Interviewer: The surface this nanobody covers is mostly beta strand, with hydrophobic side chains bordered by charged ones. It belongs to the ATP synthase F1 delta/epsilon subunit N-terminal domain-containing protein from Tannerella.

The target sequence is: MLKIRMISPSGIVYQGECSRIVFPGEVGRFEVLPKHAPIISSLVEGEIECYVASGGEARRIAIRSGFVEVKADRITACVEI

The starting nanobody is: QVQLVESGGGSVQPGGSLRLSCVVSGYYDSIFLMGWFRQVPGKGLEWVSGIFRETGNTYYADSVKGRFTISQDNAKNTVYLQMNSLKPEDTAMYYCAALAPDDETGNDKLYWGKGTQVTVSS

The predicted pose of the binder on its target:
Amino acid sequence: MLKIRMISPSGIVYQGECSRIVFPGEVGRFEVLPKHAPIISSLVEGEIECYVASGGEARRIAIRSGFVEVKADRITACVEI
Amino acid sequence: QVQLVESGGGSVQPGGSLRLSCVVSGYYDSIFLMGWFRQVPGKGLEWVSGIFRETGNTYYADSVKGRFTISQDNAKNTVYLQMNSLKPEDTAMYYCAALAPDDETGNDKLYWGKGTQVTVSS
């Protein structure tokens, strides 16, 4: 499971675990699964899709911009909504 | 338990420089993200810069990239924001923020300072 902390200037937007998560990156949407290689990316306007259970409904968070760091199955995203 | 105190704000002419400091008291080692926000008059809060303490990776808003540098001095429990080539658009109240666990609940909590004013004008 991925551990995610998503924060904004207004506070914590989401904190929990996901089986997979999709980010709107500068060069396109990209998916993060457990054991993903380390990545740092800027985020553009779009939706972050966080899937808690495999095959379940996504939690969708609309953002205007942001930044994400993925390392060792931990994800910290700083977003503007 | 975590308290943040900003300093270093002031008035400066366009093109000038200021260095903001954010001194942390309490559980400095438990902080995993430190950052700076600003409140521009007539607009909402915006993220300016952040530093991920475990990795040392930094993030900057596009509007400040190349002009501002965030850094940390762990011996002094302090995070800095070096602001160069200041523009009138940078005029705002600047707040230091820290993301850390709440020691009573264990849930992550965003801690805020009181702010320091930066004014860039002729």
């Amino acid at each position: 499971m991925l551990k995610i902390r998503m924060i904004s200037p207004s506070g914590i937007v989401y904190q929990g675990e996901c089986s997979r998560i999709v980010f709107p990156g500068e060069v396109g949407r990209f998916e993060v699964l457990p054991k993903h290689a380390p990545i740092i990316s800027s985020l553009v306007e779009g939706e972050i899709e966080c899937y808690v259970a495999s095959g379940g409904e996504a939690r969708r968070i609309a953002i205007r911009s942001g930044f994400v760091e993925v390392k060792a199955d931990r994800i910290t995203a700083c977003v503007e909504i | 338990q975590v308290q943040l105190v900003e300093s270093g704000g002031g008035s400066v002419q366009p093109g000038g420089s200021l260095r903001l400091s954010c001194v942390v008291s309490g559980y400095y080692d438990s902080i995993f993200l430190m950052g700076w926000f600003r409140q521009v008059p007539g607009k909402g809060l915006e993220w300016v810069s952040g530093i991920f303490r475990e990795t040392g990776n930094t993030y900057y808003a596009d509007s400040v990239k190349g002009r501002f540098t965030i850094s940390q001095d762990n011996a002094k429990n302090t995070v800095y924001l070096q602001m160069n080539s200041l523009k009138p658009e940078d005029t705002a109240m600047y707040y230091c923020a820290a993301l850390a666990p709440d020691d009573e609940t264990g849930n992550d909590k965003l801690y805020w300072g009181k702010g320091t004013q930066v004014t860039v004008s002729s």

How should I read the results?

Designer: Structures and binding effects alike are computed, and only experiments could confirm them. Numbering is sequential along each chain, with no antibody scheme. Each candidate is compared with the working design, the best so far.

Interviewer: What do F52W, T55H and N57G do in CDR2?

Designer: Predicted binding is weaker. Originally, the binder's Phe52 rests on the target's Phe67, Glu69 and Thr76, while Thr55 and Asn57 hydrogen-bond to Glu69. The candidate has no reliable pose, so crowding or lost bonds are only possible explanations.

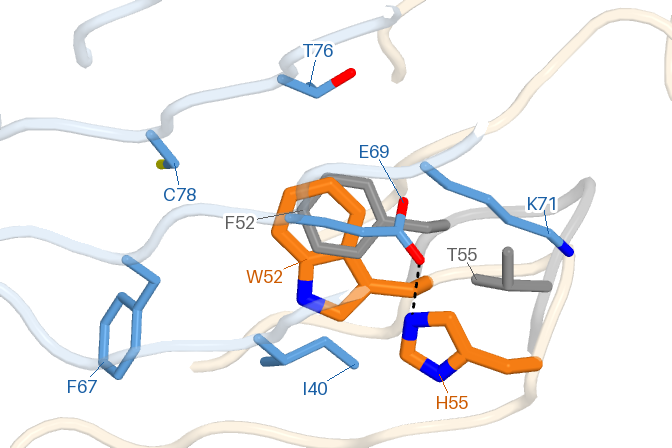
F52W and T55H near the target's Phe67, Glu69 and Lys71, with old side chains gray, new ones orange and target residues blue. Throughout, dashed lines are the polar contacts of just the one model drawn; some don't hold up in repeat predictions, and the text doesn't count them.

Interviewer: And T55R with N57K?

Designer: That is a predicted loss, with an uncertain pose. Positive charges might seem suited to the target's Glu69, but these long side chains replace its short hydrogen-bond partners, and the target's Lys71 could repel them.

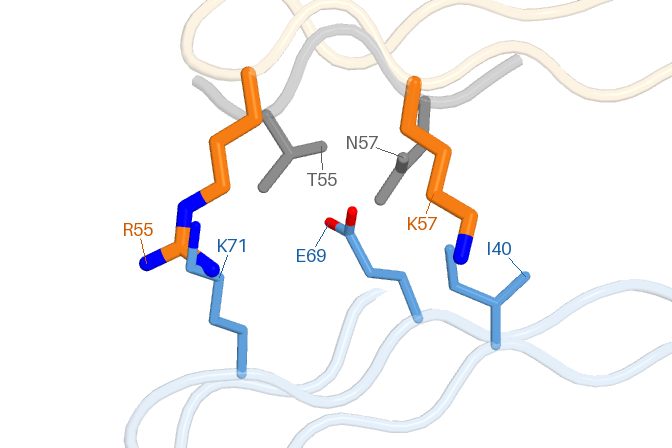
T55R and N57K, overlaid on the earlier pose, near the target's Glu69 and Lys71.

Interviewer: What about F32H and L33F in CDR1, with L99F in CDR3?

Designer: The modelled interaction gets stronger, and all three enter the working design. His32 adds a hydrogen bond to the target's Arg5, which Phe32 only leaned against. Phe33 extends from the target's Ile7 to Phe67 and Cys78, while Phe99 keeps Arg5 and Ile7 and adds Ile12. Fuller hydrophobic coverage probably helps, though no single change can take the credit.

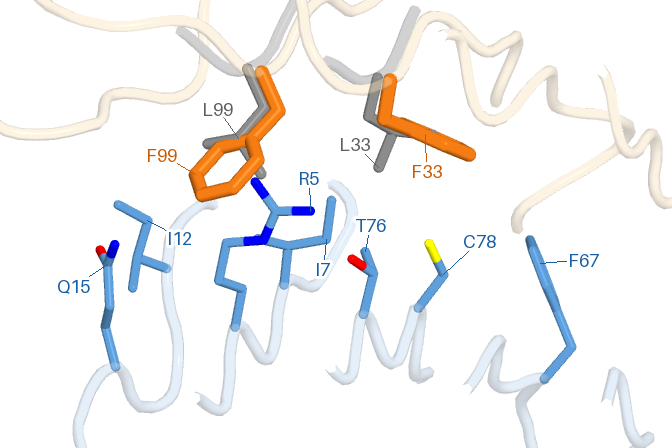
L99F and L33F with the target's Ile7, Ile12, Phe67 and Cys78.

Interviewer: How do Y59F in CDR2 and D102N in CDR3 fare?

Designer: They bring a predicted gain, and both are carried forward. Without its hydroxyl, the binder's residue 59 gives up a hydrogen bond to the target's Ser42, but stays on Phe67 and reaches Cys78. Neighbouring binder rings lose touch with Phe67. Residue 102 has no lasting contact before or after, though its lost charge could matter.

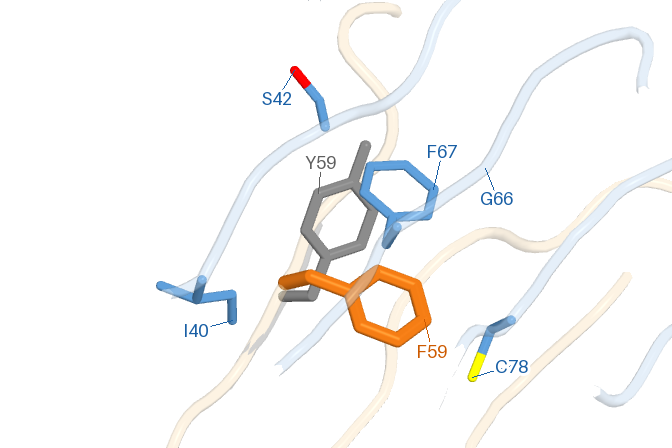
Y59F beside the target's Ser42, Phe67 and Cys78.

Interviewer: Suppose we combine F33W, F52H and T55W.

Designer: Predicted binding is much weaker, and the pose is unresolved. In the working design, Phe33 and Phe52 both touch the target's Cys78, and Thr55 bonds to Glu69. Bulky tryptophans and a more polar ring may fit this area poorly.

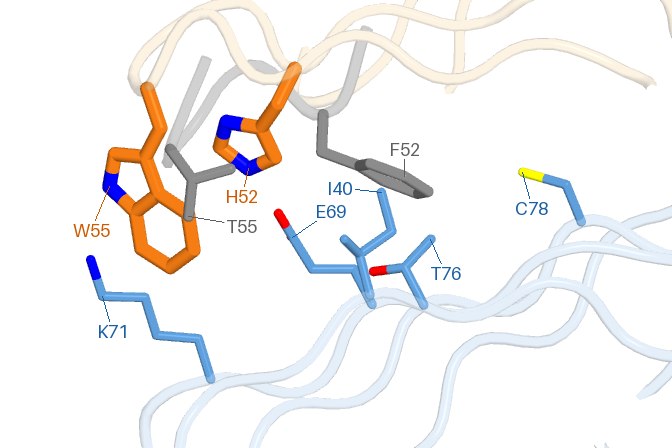
F52H and T55W, overlaid on the earlier pose, near the target's Ile40, Glu69 and Cys78.

Interviewer: What happens with F59L plus L110T in CDR3?

Designer: A large predicted loss follows, with no dependable placement. Phe59 covers the target's Phe67 and Cys78, and Leu110 lies against Pro9 and Gly11. Both replacements are smaller, so they may leave gaps.

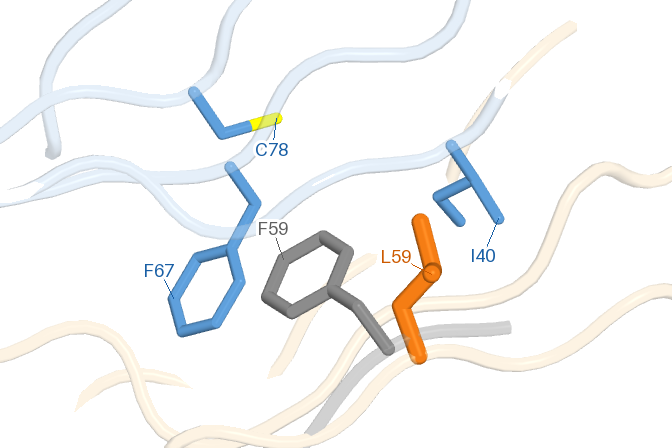
F59L, overlaid on the earlier pose, near the target's Phe67 and Cys78.

Interviewer: And T55V, N57D and F99Y?

Designer: Together they are predicted to be strongly deleterious. No clear pose emerges, but valine cannot keep Thr55's hydrogen bond to the target's Glu69, aspartate could repel that residue, and Tyr99 brings a hydroxyl toward Ile7 and Ile12.

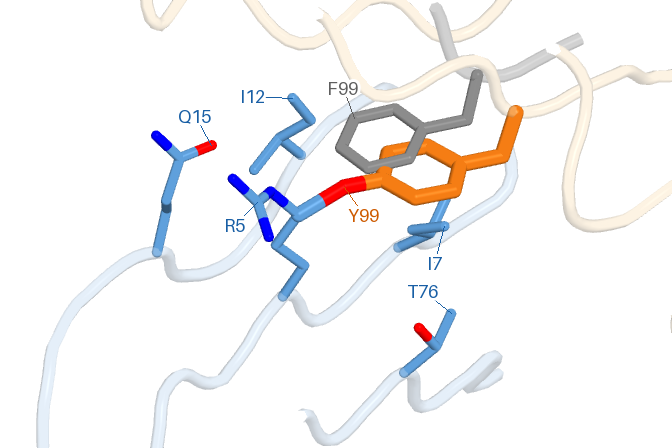
F99Y with the target's Arg5, Ile7 and Ile12.

Interviewer: What of E54W, N57Y and F59V, all in CDR2?

Designer: The modelled interaction gets far weaker, and the placement is doubtful. These changes remove Glu54's salt bridge to the target's Arg74, Asn57's bond to Glu69, and the ring covering Phe67. Any of those could matter.

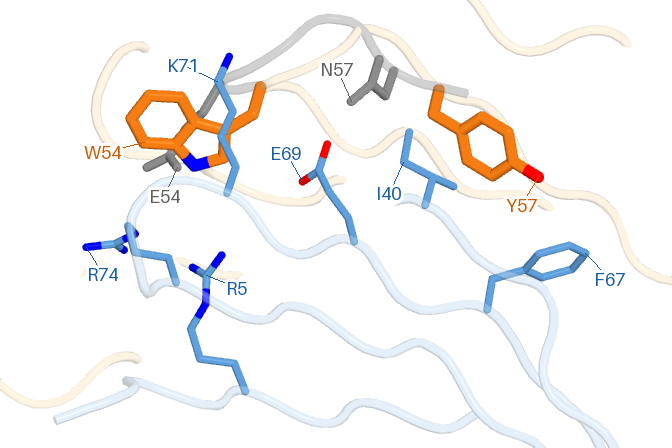
N57Y and E54W near the target's Glu69, Lys71 and Arg74.

Interviewer: How does F33K do alone?

Designer: Predicted binding drops sharply. Phe33 sits on the target's Ile7 and Cys78, where burying a charged lysine would probably be costly, although the candidate gives no trustworthy pose to check.

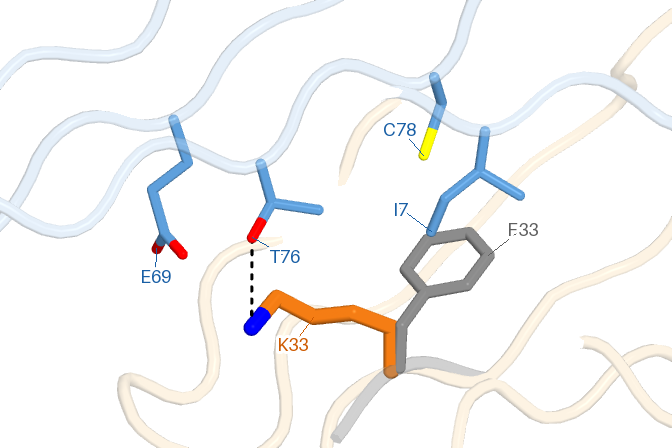
F33K beside the target's Ile7 and Cys78.

Interviewer: And T55S?

Designer: It is predicted to be neutral, so Thr55 stays. Serine keeps the hydrogen bond to the target's Glu69 but loses the packing against Glu69 and Lys71. That suggests the hydroxyl matters more than the methyl group.

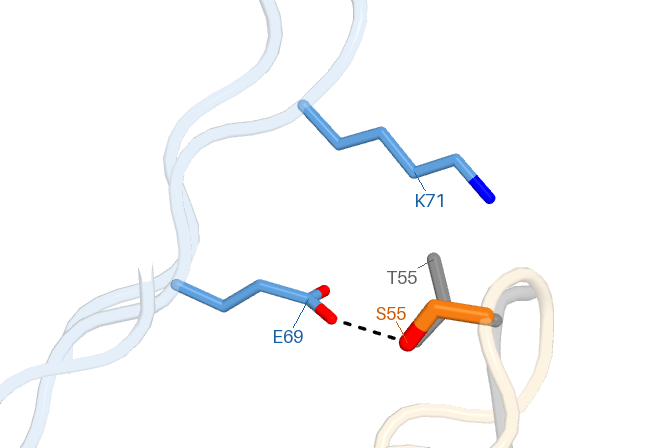
T55S with the target's Glu69 and Lys71.

Interviewer: What about F33Y with E54S?

Designer: The pair gives a large predicted loss and no settled pose. Tyrosine adds a hydroxyl where Phe33 meets the target's Ile7 and Cys78, while serine gives up the salt bridge to Arg74. Their effects cannot be separated.

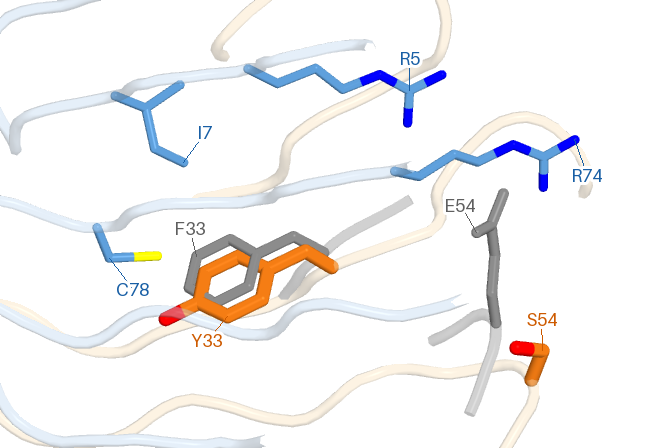
F33Y and E54S, overlaid on the earlier pose, near the target's Ile7, Arg74 and Cys78.

Interviewer: What does F52Y do?

Designer: Predicted binding is much weaker. Phe52 nestles among the target's Ile40, Glu69, Thr76 and Cys78. The tyrosine's placement is unreliable, but I infer that this site has little room for an extra hydroxyl.

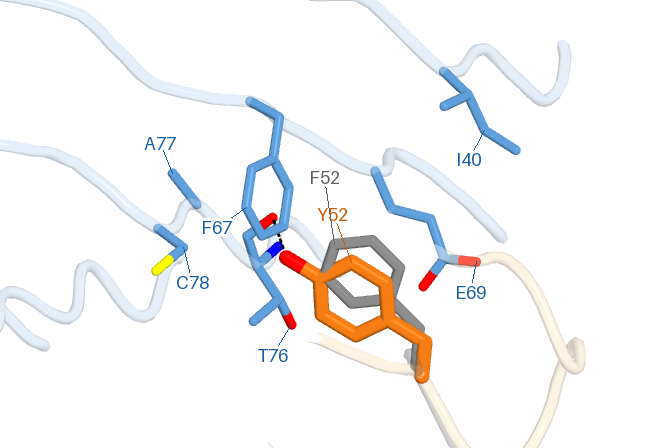
F52Y among the target's Ile40, Glu69, Thr76 and Cys78.

Interviewer: And F59H?

Designer: The modelled interaction gets weaker. Histidine stays on the target's Phe67 and restores the Ser42 hydrogen bond, and neighbouring binder rings regain Phe67. However, it loses Cys78, and the binder's Leu110 leaves Gly11. Nonpolar coverage here seems worth more than the hydrogen bond.

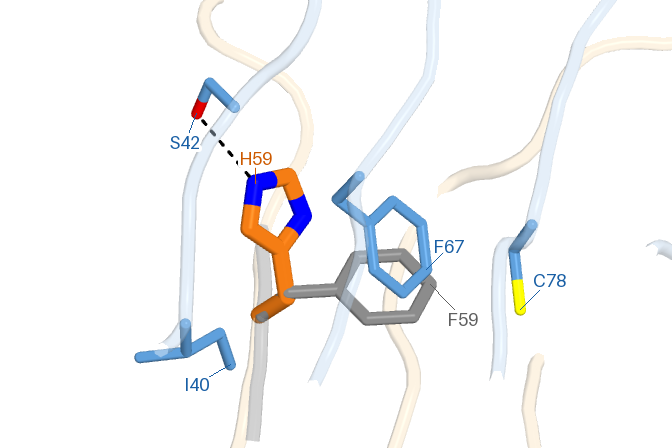
F59H with the target's Ser42, Phe67 and Cys78.

Interviewer: How about F59L by itself?

Designer: It is predicted to be strongly deleterious, enough to account for the earlier loss with L110T. Leucine is hydrophobic too, yet yields no convincing pose. The target's Phe67 and Cys78 apparently favor a flat ring.

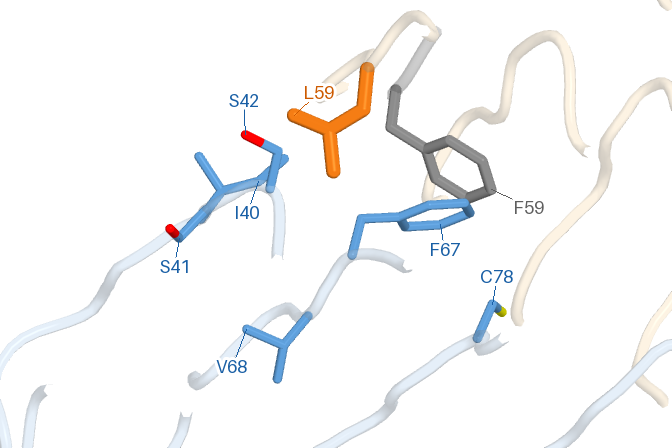
F59L near the target's Phe67 and Cys78.

Interviewer: What does F52I give?

Designer: It gives a large predicted loss, with the pose in doubt. Branched isoleucine probably cannot span from the target's Ile40 to Thr76 and Cys78 as phenylalanine does.

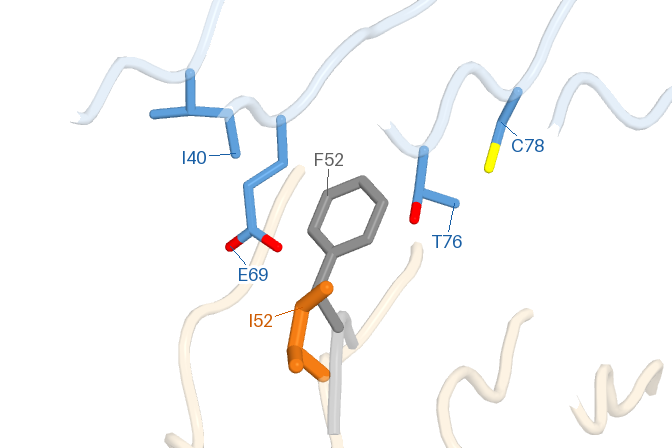
F52I, overlaid on the earlier pose, near the target's Ile40, Thr76 and Cys78.

Interviewer: And F52I together with L110I?

Designer: Predicted binding is again far weaker, with no firm placement. F52I does that alone, so we learn little about whether isoleucine can replace Leu110 against the target's Pro9 and Gly11.

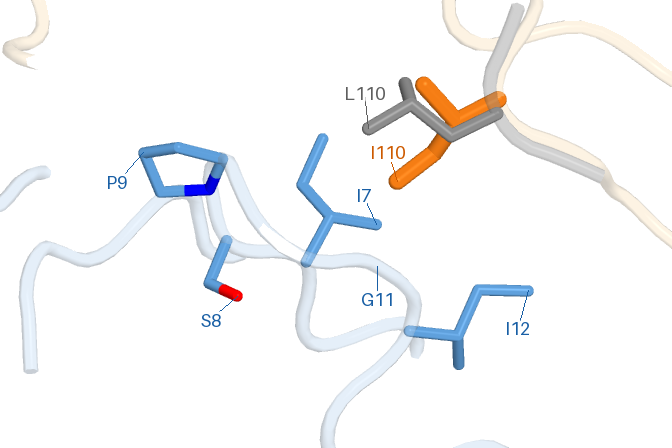
L110I near the target's Pro9 and Gly11.

Interviewer: What about L110Y?

Designer: The modelled interaction gets much stronger, and this becomes the working design. Tyrosine keeps leucine's contacts with the target's Pro9 and Gly11, adds Ile7 and Ile12, and hydrogen-bonds to the backbone of Ser8 and Pro9. It seems to suit a spot offering both hydrophobic surface and exposed backbone. Elsewhere, the binder's Pro101 and Asp103 engage Arg5, while His32, Phe52 and Thr55 give up some packing.

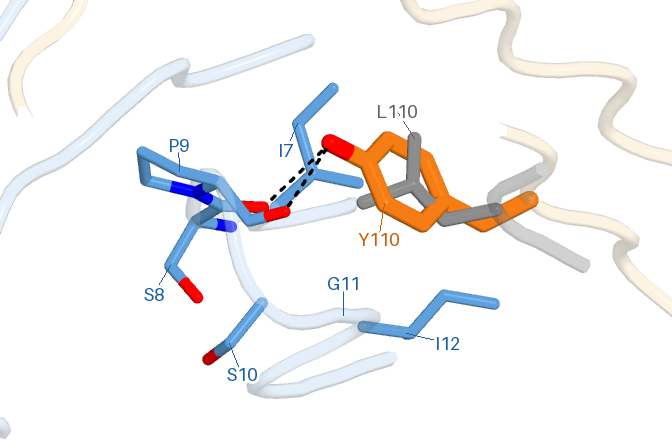
L110Y with the target's Ile7, Ser8, Pro9, Gly11 and Ile12.

Interviewer: Which design comes out best overall?

Designer: That one, carrying F32H, L33F, Y59F, F99 from L99F, D102N and L110Y. Its predicted binding is far stronger than the starting nanobody's, and its interface is confidently modelled.

Its sequence is: QVQLVESGGGSVQPGGSLRLSCVVSGYYDSIHFMGWFRQVPGKGLEWVSGIFRETGNTFYADSVKGRFTISQDNAKNTVYLQMNSLKPEDTAMYYCAAFAPNDETGNDKYYWGKGTQVTVSS

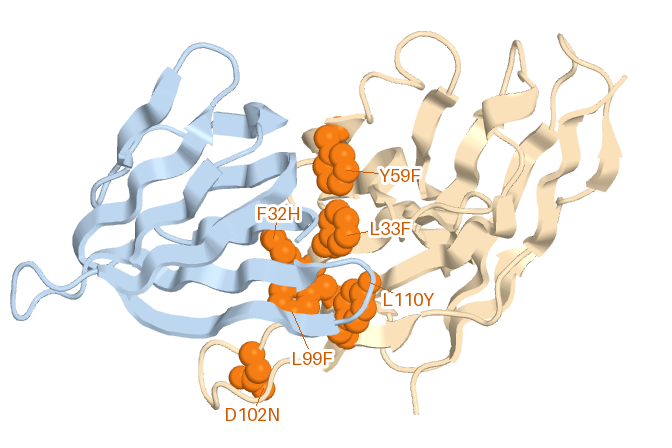
The final complex, with the target pale blue, the binder pale orange and side chains that differ from the start as orange spheres.

Interviewer: So what does this target want from a binder?

Designer: The predictions favor aromatic rings over its hydrophobic strands: phenylalanine at binder positions 33, 52, 59 and 99, covering the target's Ile7, Ile12, Ile40, Phe67 and Cys78. Tyrosine at 110 combines packing with backbone hydrogen bonds, and the framework's Trp47 does likewise around Val79.

Around the edge, they favor small hydrogen-bonding side chains at binder positions 55 and 57 for the target's Glu69, and acidic ones at 54, 103 and 108 for Arg74 and Arg5, though most of those are not tested individually. The clearest things to avoid are lysine at 33, tyrosine or isoleucine at 52, and leucine or histidine at 59. Bulky or charged replacements at 55 and 57 also look unfavorable, but that evidence comes only from combined changes.